# A nanobody against a TfoX N-terminal domain-containing protein

The surface covered by this nanobody lay on a TfoX N-terminal domain-containing protein from Candidatus Staskawiczbacteria. It was largely helical, with a group of glutamates beside a patch of aromatic and aliphatic side chains.

Target sequence: MVKDNSFYKYIIYDVLHNIQGITSKSMFGGWGIYKNGKIFAIIIENELYFKESSGNKKYFEHISSHKFSYDRKGKTIEMAYWLVPEELLENRQEIRELLEISIK

Starting nanobody, numbered sequentially along the chain: EVQLVESGGGLVQAGGSLGLSCSASGLTFSLNSMGWYRQAPGKQREFVARISRDGSTNYADTVKGRFTISRDNAKNTVYLQMNSLKPEDTAVYYCSSVDRKFNVYWGQGTLVTVSS

Predicted complex (target, then binder):
């Protein structure tokens, strides 16, 4: 599997520009994104997912988002990470506010 | 208590136009993004349009070019101008508000019926 770094660069260097404490780690098929050492997001196949929090779950449910899942040894593993819609990425103020409730 | 009250729904002929409004109370309107959703009988509620605090807008592909969302912060009101209406636009239209903590509030809806 070949990672497409252009979406990753867009997220890290544009969407999350100037947010302190952001780091990332390569992972199979994508990236983990951390704030002050705590994972809050993943990038898989050019899609951004935010880790579920008590503050963001209701919003993602209302916009009909979905959680990331994958198959491992015949089992479906669902991760508590919600797809962030592309249109929200274009509104920097709102995406950053969503990030704040997602890392609490 | 947050209240969102839609008005302006009704019966309109295909090809016609209709304007909806949604008055908000119990919230700091200028700090919220506002939107419109619709639900036809037997279908899931679907996104129609939204307008952010800074005035930027997003539309569902099915309404682009025909619908315009706008807001008047002085009147705590969001509007949806619907032009070139089609029978498939028939639905209950719901106003929504999303605050800075991403709490979602809904109105009770207003019925729009587009006849052929």
């Amino acid at each position: 599997m070949v990672k497409d770094n252009s979406f990753y660069k867009y997220i890290i260097y544009d969407v999350l520009h100037n947010i302190q404490g952001i780091t990332s780690k390569s992972m199979f098929g994508g990236w983990g994104i951390y704030k002050n050492g705590k994972i809050f997001a993943i990038i898989i196949e050019n899609e951004l997912y935010f880790k579920e929090s008590s503050g963001n779950k209701k919003y993602f449910e209302h916009i009909s988002s979905h959680k990331f899942s994958y198959d491992r040894k015949g089992k479906t593993i669902e991760m508590a990470y919600w797809l962030v819609p592309e249109e929200l990425l274009e509104n920097r103020q709102e995406i950053r506010e969503l990030l704040e409730i997602s890392i609490k | 208590e947050v209240q969102l009250v839609e008005s302006g729904g009704g019966l309109v002929q295909a090809g016609g136009s209709l304007g909806l409004s949604c008055s908000a109370s119990g919230l700091t309107f200028s700090l919220n993004s506002m939107g419109w959703y619709r639900q036809a009988p037997g279908k899931q509620r679907e996104f129609v349009a939204r307008i952010s605090r800074d005035g930027s807008t997003n539309y569902a592909d099915t309404v682009k070019g025909r619908f315009t969302i706008s807001r008047d912060n002085a009147k705590n009101t969001v509007y949806l101008q619907m032009n070139s209406l089609k029978p498939e636009d028939t639905a209950v239209y719901y106003c929504s508000s999303v605050d800075r903590k991403f709490n979602v509030y809904w109105g009770q809806g207003t019925l729009v019926t587009v006849s052929s």

All structures and binding outcomes here were computed, and none was measured in the laboratory.

At the start, the binder's Arg50 formed a salt bridge with target Glu94, while its Arg53 and Arg100 paired with target Glu97. From the third binding loop, CDR3, Phe102 rested against target Tyr59, Glu97, Leu98 and Ile101. Each variant was made from the best design so far, called the parent, and compared with it.

## Around the target's Glu94 and Glu97

The first variant had leucine in place of Arg53 in CDR2 and was, by the model's reckoning, a weaker binder than the parent. Arginine had formed a salt bridge with target Glu97, which leucine could not supply. The variant had no reliable pose, so the lost charge pair was only a likely cause.

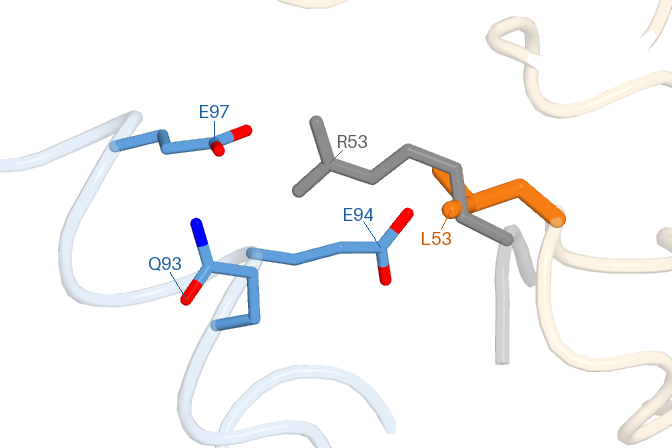
Leucine (orange) in place of Arg53 (gray), with target Gln93, Glu94 and Glu97 in blue. Here and below, any dashes link polar atoms that lie close in one sampled model; the text goes by what most predictions agree on, which may be fewer bonds.

The binder bearing threonine in place of Ser33, in CDR1, was predicted to stick better than the parent. Serine had only grazed target Glu94, whereas threonine hydrogen-bonded to it. Both carry a hydroxyl, but threonine's branching may have held it toward the carboxylate. The swap was carried forward.

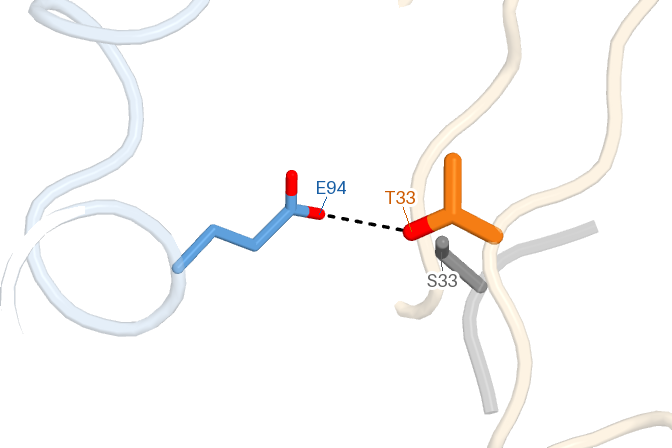
Threonine in place of Ser33, with target Glu94.

With histidine in place of Arg53 and tyrosine in place of CDR3's Arg100, the binder was expected to grip far worse. In this parent, Arg53 paired with target Glu97 and Arg100 just reached it. Removing both positive charges probably left that glutamate without a partner, but the new pose was uncertain and the swaps' effects could not be separated.

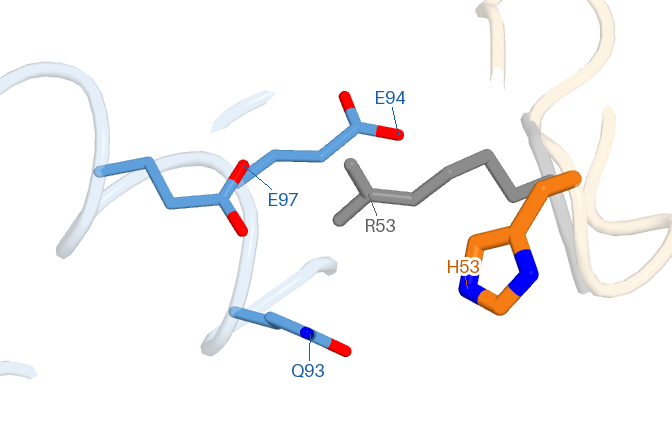
Histidine in place of Arg53, laid onto the parent's pose, with target Gln93, Glu94 and Glu97.

Alanine in place of CDR2's Ser52, together with lysine in place of Phe102, gave a far weaker binder by the model's reckoning. The serine had hydrogen-bonded to target Glu94, and the ring had lain against target Tyr59, Glu97, Leu98 and Ile101. Burying a charge in that mostly nonpolar patch would be costly, although no dependable pose emerged and either swap could have contributed.

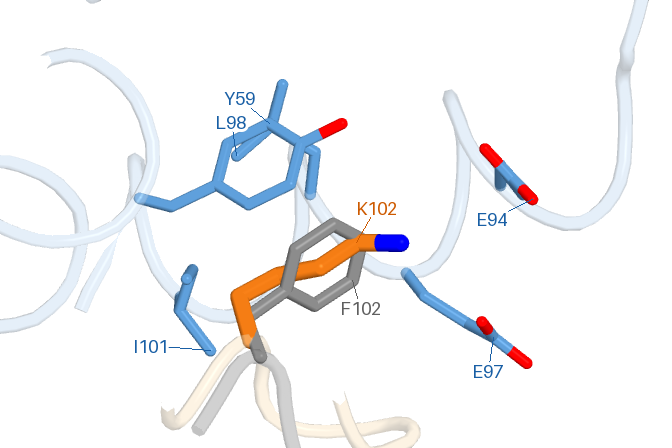
Lysine in place of Phe102, with target Tyr59, Glu94, Glu97, Leu98 and Ile101.

## The periphery and the region near target Glu87

The binder bearing serine in place of Tyr105, in CDR3, was predicted to stick about as well as the parent. Neither side chain held a steady contact, which probably explained the tolerance. Elsewhere, binder Arg50 gained contact with target Glu87 and binder Phe102 with target Leu88, without evident benefit. The parent was retained.

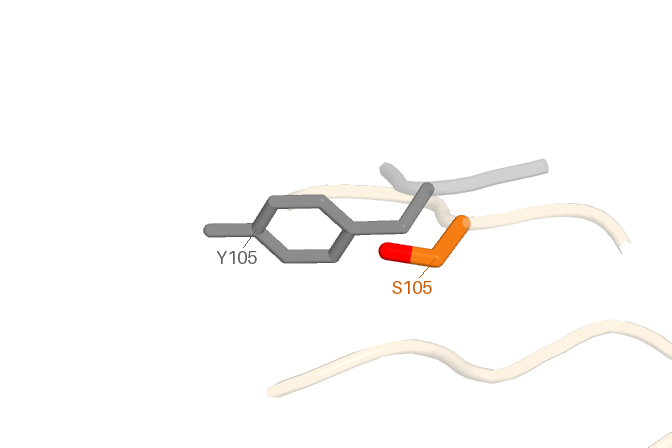
Serine in place of Tyr105, with no target residue near enough to draw.

With lysine in place of Asn58 in CDR2, the modelled grip was about the same. Both residues leaned on target Glu87. The binder's Arg50 moved its salt bridge from target Glu94 to Glu87, its Arg100 settled against target Glu97, and its Tyr37 left target Ile63. Gains and losses apparently cancelled, and the swap was not kept.

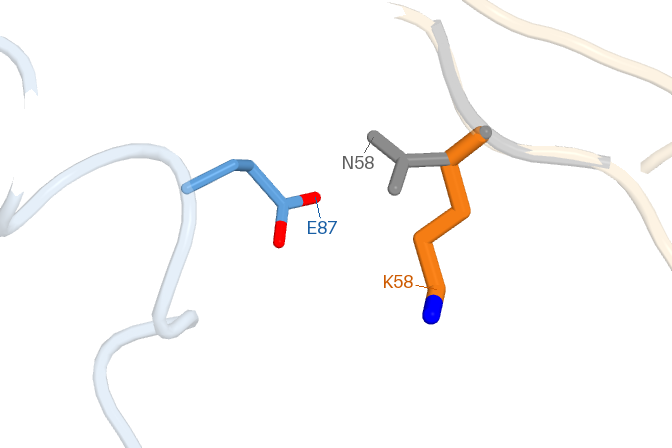
Lysine in place of Asn58, with target Glu87 and the parent laid onto the new pose.

By the model's reckoning, histidine in place of Arg50, in CDR2, made a far weaker binder. Arginine had formed a salt bridge with target Glu94. Histidine, shorter and mostly uncharged, was unlikely to reproduce it, though the variant could not be placed with confidence.

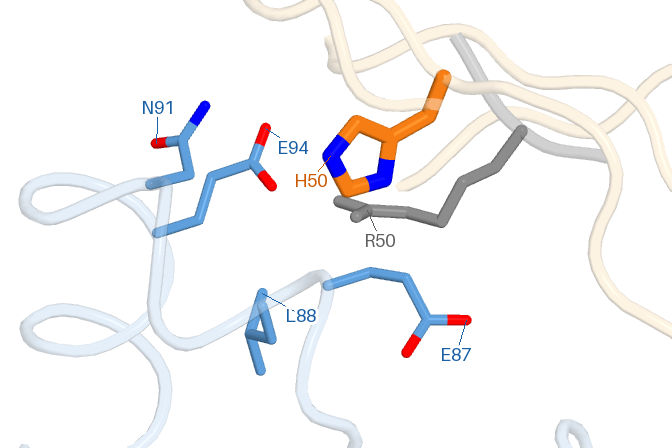
Histidine in place of Arg50, with target Glu87, Leu88, Asn91 and Glu94.

The binder bearing tyrosine in place of Arg50 was predicted to stick far worse than the parent. Again the pose was unresolved. Tyrosine offered more reach than histidine and could donate a hydrogen bond, but a rigid, neutral ring seemed a poor substitute for a flexible cation beside target Glu94.

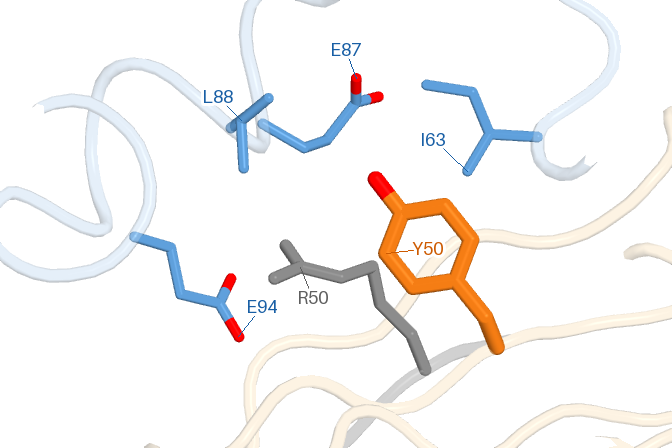
Tyrosine in place of Arg50, with target Ile63, Glu87, Leu88 and Glu94.

With lysine in place of its own Tyr59, in CDR2, the binder was expected to grip about the same. Neither residue touched the target consistently, suggesting that added positive charge did little without a partner in reach. The parent stayed.

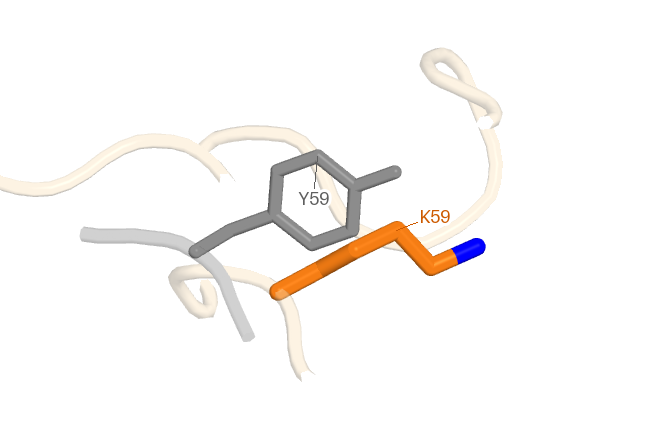
Lysine in place of binder Tyr59, with no target residue close enough to show.

## The loops facing target His62 and Asn91

Proline in place of Val104, in CDR3, made a stronger binder by the model's reckoning. Valine had rested on target Tyr59 and His62; proline lay against target Lys58 and His62. The neighboring binder Asn103 gained a hydrogen bond to target Lys58, and binder Arg50 met target Glu87. Proline restricts the backbone and may have set the loop in a favorable shape. This variant became the parent.

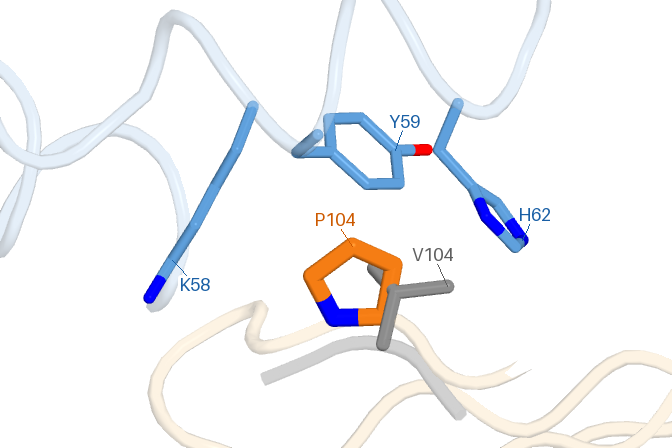
Proline in place of Val104, with target Lys58, Tyr59 and His62.

The binder bearing alanine in place of Ser52, this time alone, was predicted to stick better, and the swap was kept. Serine had hydrogen-bonded to target Asn91 and Glu94, which alanine merely brushed, so the contacts did not explain the gain. Perhaps those bonds had not repaid the cost of stripping water from the hydroxyl. Although the parent had changed, the result pointed to Lys102 as the liability in the earlier pair.

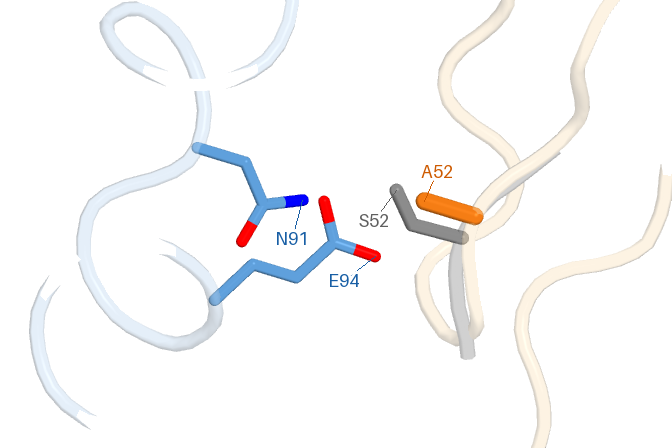
Alanine in place of Ser52, with target Asn91 and Glu94.

With aspartate in place of Ala52 and serine in place of Pro104, the computed grip was far worse. Alanine had sat near target Asn91 and Glu94, and proline against target Lys58 and His62. Aspartate might have repelled Glu94, and serine might have loosened CDR3, but there was no trustworthy pose, and neither swap was tested alone.

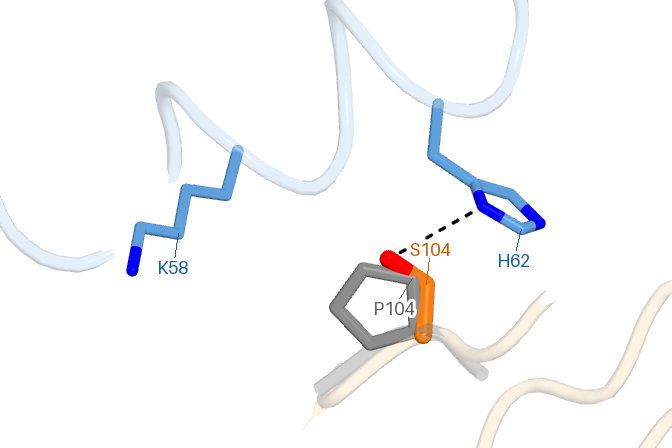
Serine in place of Pro104, with target Lys58 and His62.

## The nonpolar patch and its surroundings

The variant with proline in place of Arg50 and tyrosine in place of Phe102 was, in the model, a far weaker binder. Proline could not replace arginine's salt bridge to target Glu94 and might have distorted the backbone. Tyrosine added a hydroxyl to the ring that had met target Tyr59, Glu97, Leu98 and Ile101. The pose was uncertain, and since other Arg50 swaps had been as damaging alone, the tyrosine could not be judged.

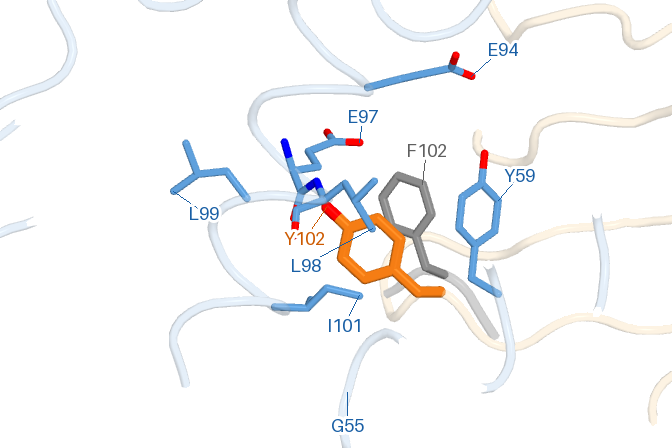
Tyrosine in place of Phe102, laid onto the parent's pose, with target residues including Tyr59, Glu97, Leu98 and Ile101.

The binder bearing asparagine in place of Lys101, in CDR3, was predicted to stick about as well as the parent. Lysine had skimmed target Ile101, and asparagine lightly touched both that residue and target Gly55. Such glancing contacts apparently mattered little, and the lysine stayed.

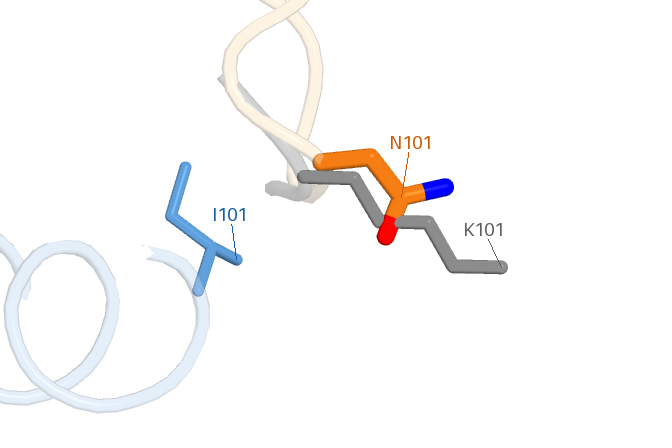
Asparagine in place of Lys101, with target Ile101.

With valine in place of CDR1's Phe29 and serine in place of Tyr105, the binder was expected to grip better, and both swaps were carried forward. The contacts offered no explanation: before and after, position 29 had no stable partner and position 105 scarcely reached target His62. Ser105 alone had been neutral in an earlier parent, but Val29 was never isolated, so the credit remained unassigned.

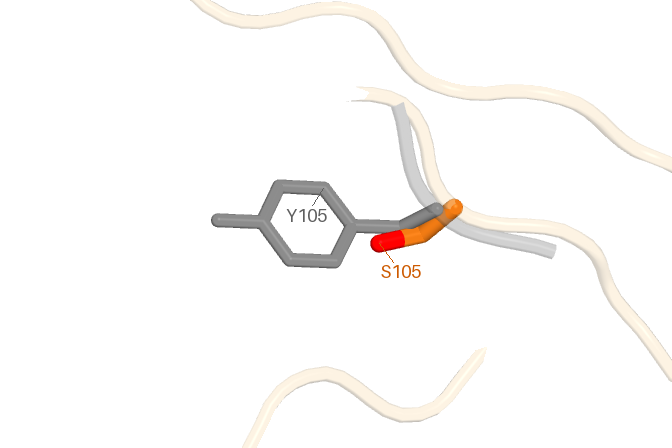
Serine in place of Tyr105, with no target residue within drawing range.

## The base of CDR2

By the model's reckoning, glycine in place of Arg50 made a weaker binder. The contact with target Glu87 and the salt bridge to target Glu94 disappeared. Binder Phe47 also left Glu87, and binder Asn58 lost a hydrogen bond to target Glu90. The binder's Arg53 gained packing and a backbone hydrogen bond with Glu94, perhaps softening the loss.

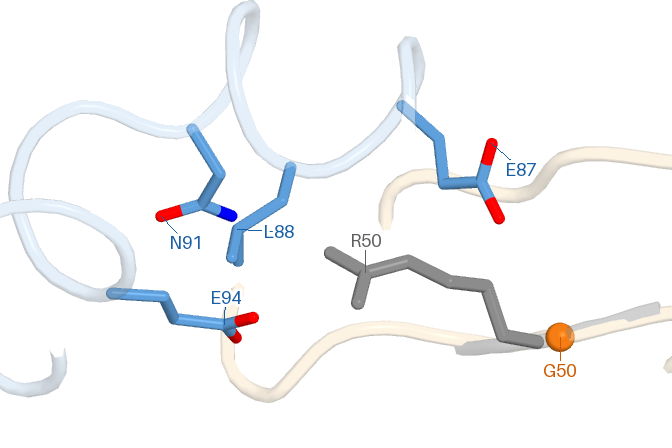
Glycine in place of Arg50, with target Glu87, Leu88, Asn91 and Glu94.

The binder bearing tryptophan in place of Arg50 was predicted to stick far worse. The indole lay against target Glu87 and Leu88 but offered no salt bridge to target Glu94. Like histidine and tyrosine, it cost more than glycine, suggesting that a neutral ring among these acids was worse than an empty space.

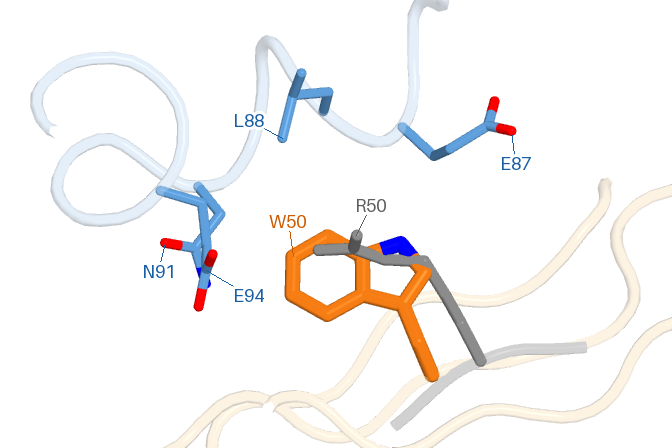
Tryptophan in place of Arg50, with target Glu87, Leu88, Asn91 and Glu94.

## The stem of CDR3

With valine back in place of Pro104, the modelled grip was worse. Contact shifted from target Lys58 and His62 back to target Tyr59 and His62, and binder Ser96 lost its hydrogen bond to that histidine. The reversal supported the idea that proline helped to position other residues in the loop.

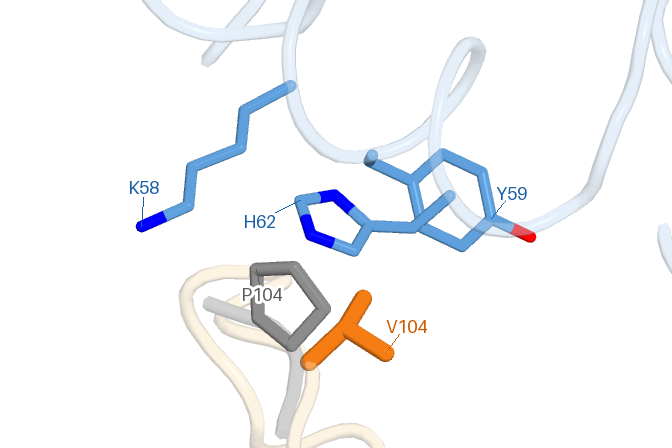
Valine in place of Pro104, with target Lys58, Tyr59 and His62.

Arginine in place of Ser97 gave, by the model's reckoning, a far weaker binder. Serine had made only marginal contact with target His62, and the variant found no settled pose, so the contacts did not reveal the cause. A long, charged side chain may have crowded the base of CDR3.

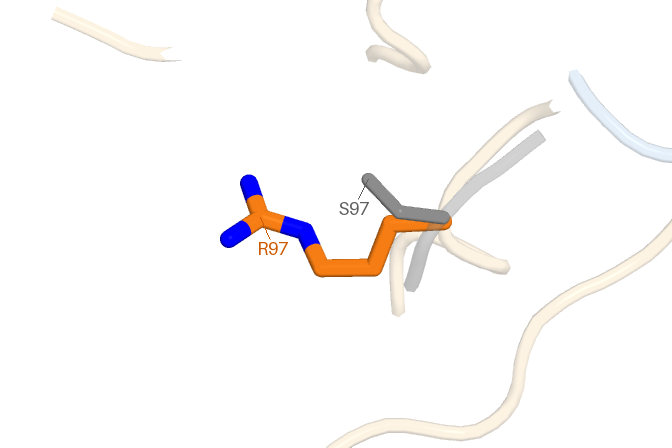
Arginine in place of Ser97, laid onto the parent's pose, with no target residue near enough to draw.

## The whole interface

The best design carried Val29, Thr33, Ala52, Pro104 and Ser105, and was predicted to bind far better than the starting nanobody, through a confidently modelled interface.

Final sequence: EVQLVESGGGLVQAGGSLGLSCSASGLTVSLNTMGWYRQAPGKQREFVARIARDGSTNYADTVKGRFTISRDNAKNTVYLQMNSLKPEDTAVYYCSSVDRKFNPSWGQGTLVTVSS

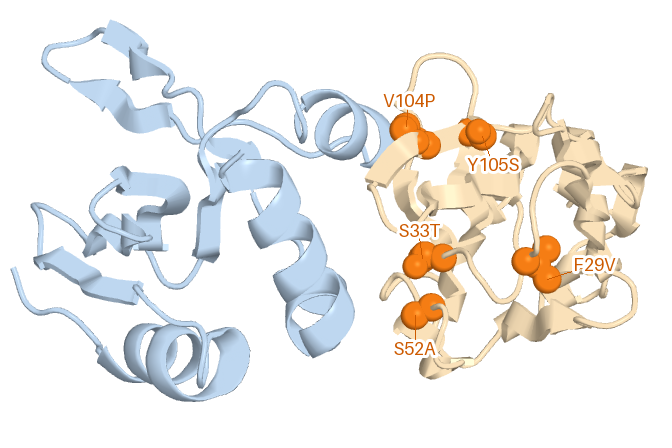
The final complex, with the target pale blue, the binder pale orange and side chains that differ from the start as orange spheres.

On the acidic side of the site, the predictions favored well-placed arginines: binder Arg50 against target Glu94 and Glu87, and binder Arg53 against target Glu97. The binder's Arg100 also paired with Glu97 but was never changed alone. Near target Glu94, they favored a branched hydrogen-bond donor, threonine, at binder position 33 and a small nonpolar residue, alanine, at 52.

On the other side, they favored keeping the binder's Phe102 against target Tyr59, Leu98 and Ile101, with a rigid proline at 104 beside target Lys58 and His62. Binder Val29 and Ser105 helped as a pair for unexplained reasons, while binder positions 58, 59 and 101 tolerated the swaps tried.

The predictions disfavored replacing the binder's Arg50, especially with an aromatic ring, removing the charge at 53, or putting arginine at 97. Less certainly, because the evidence came from paired swaps, they also argued against an acid at 52 and a charged side chain at 102.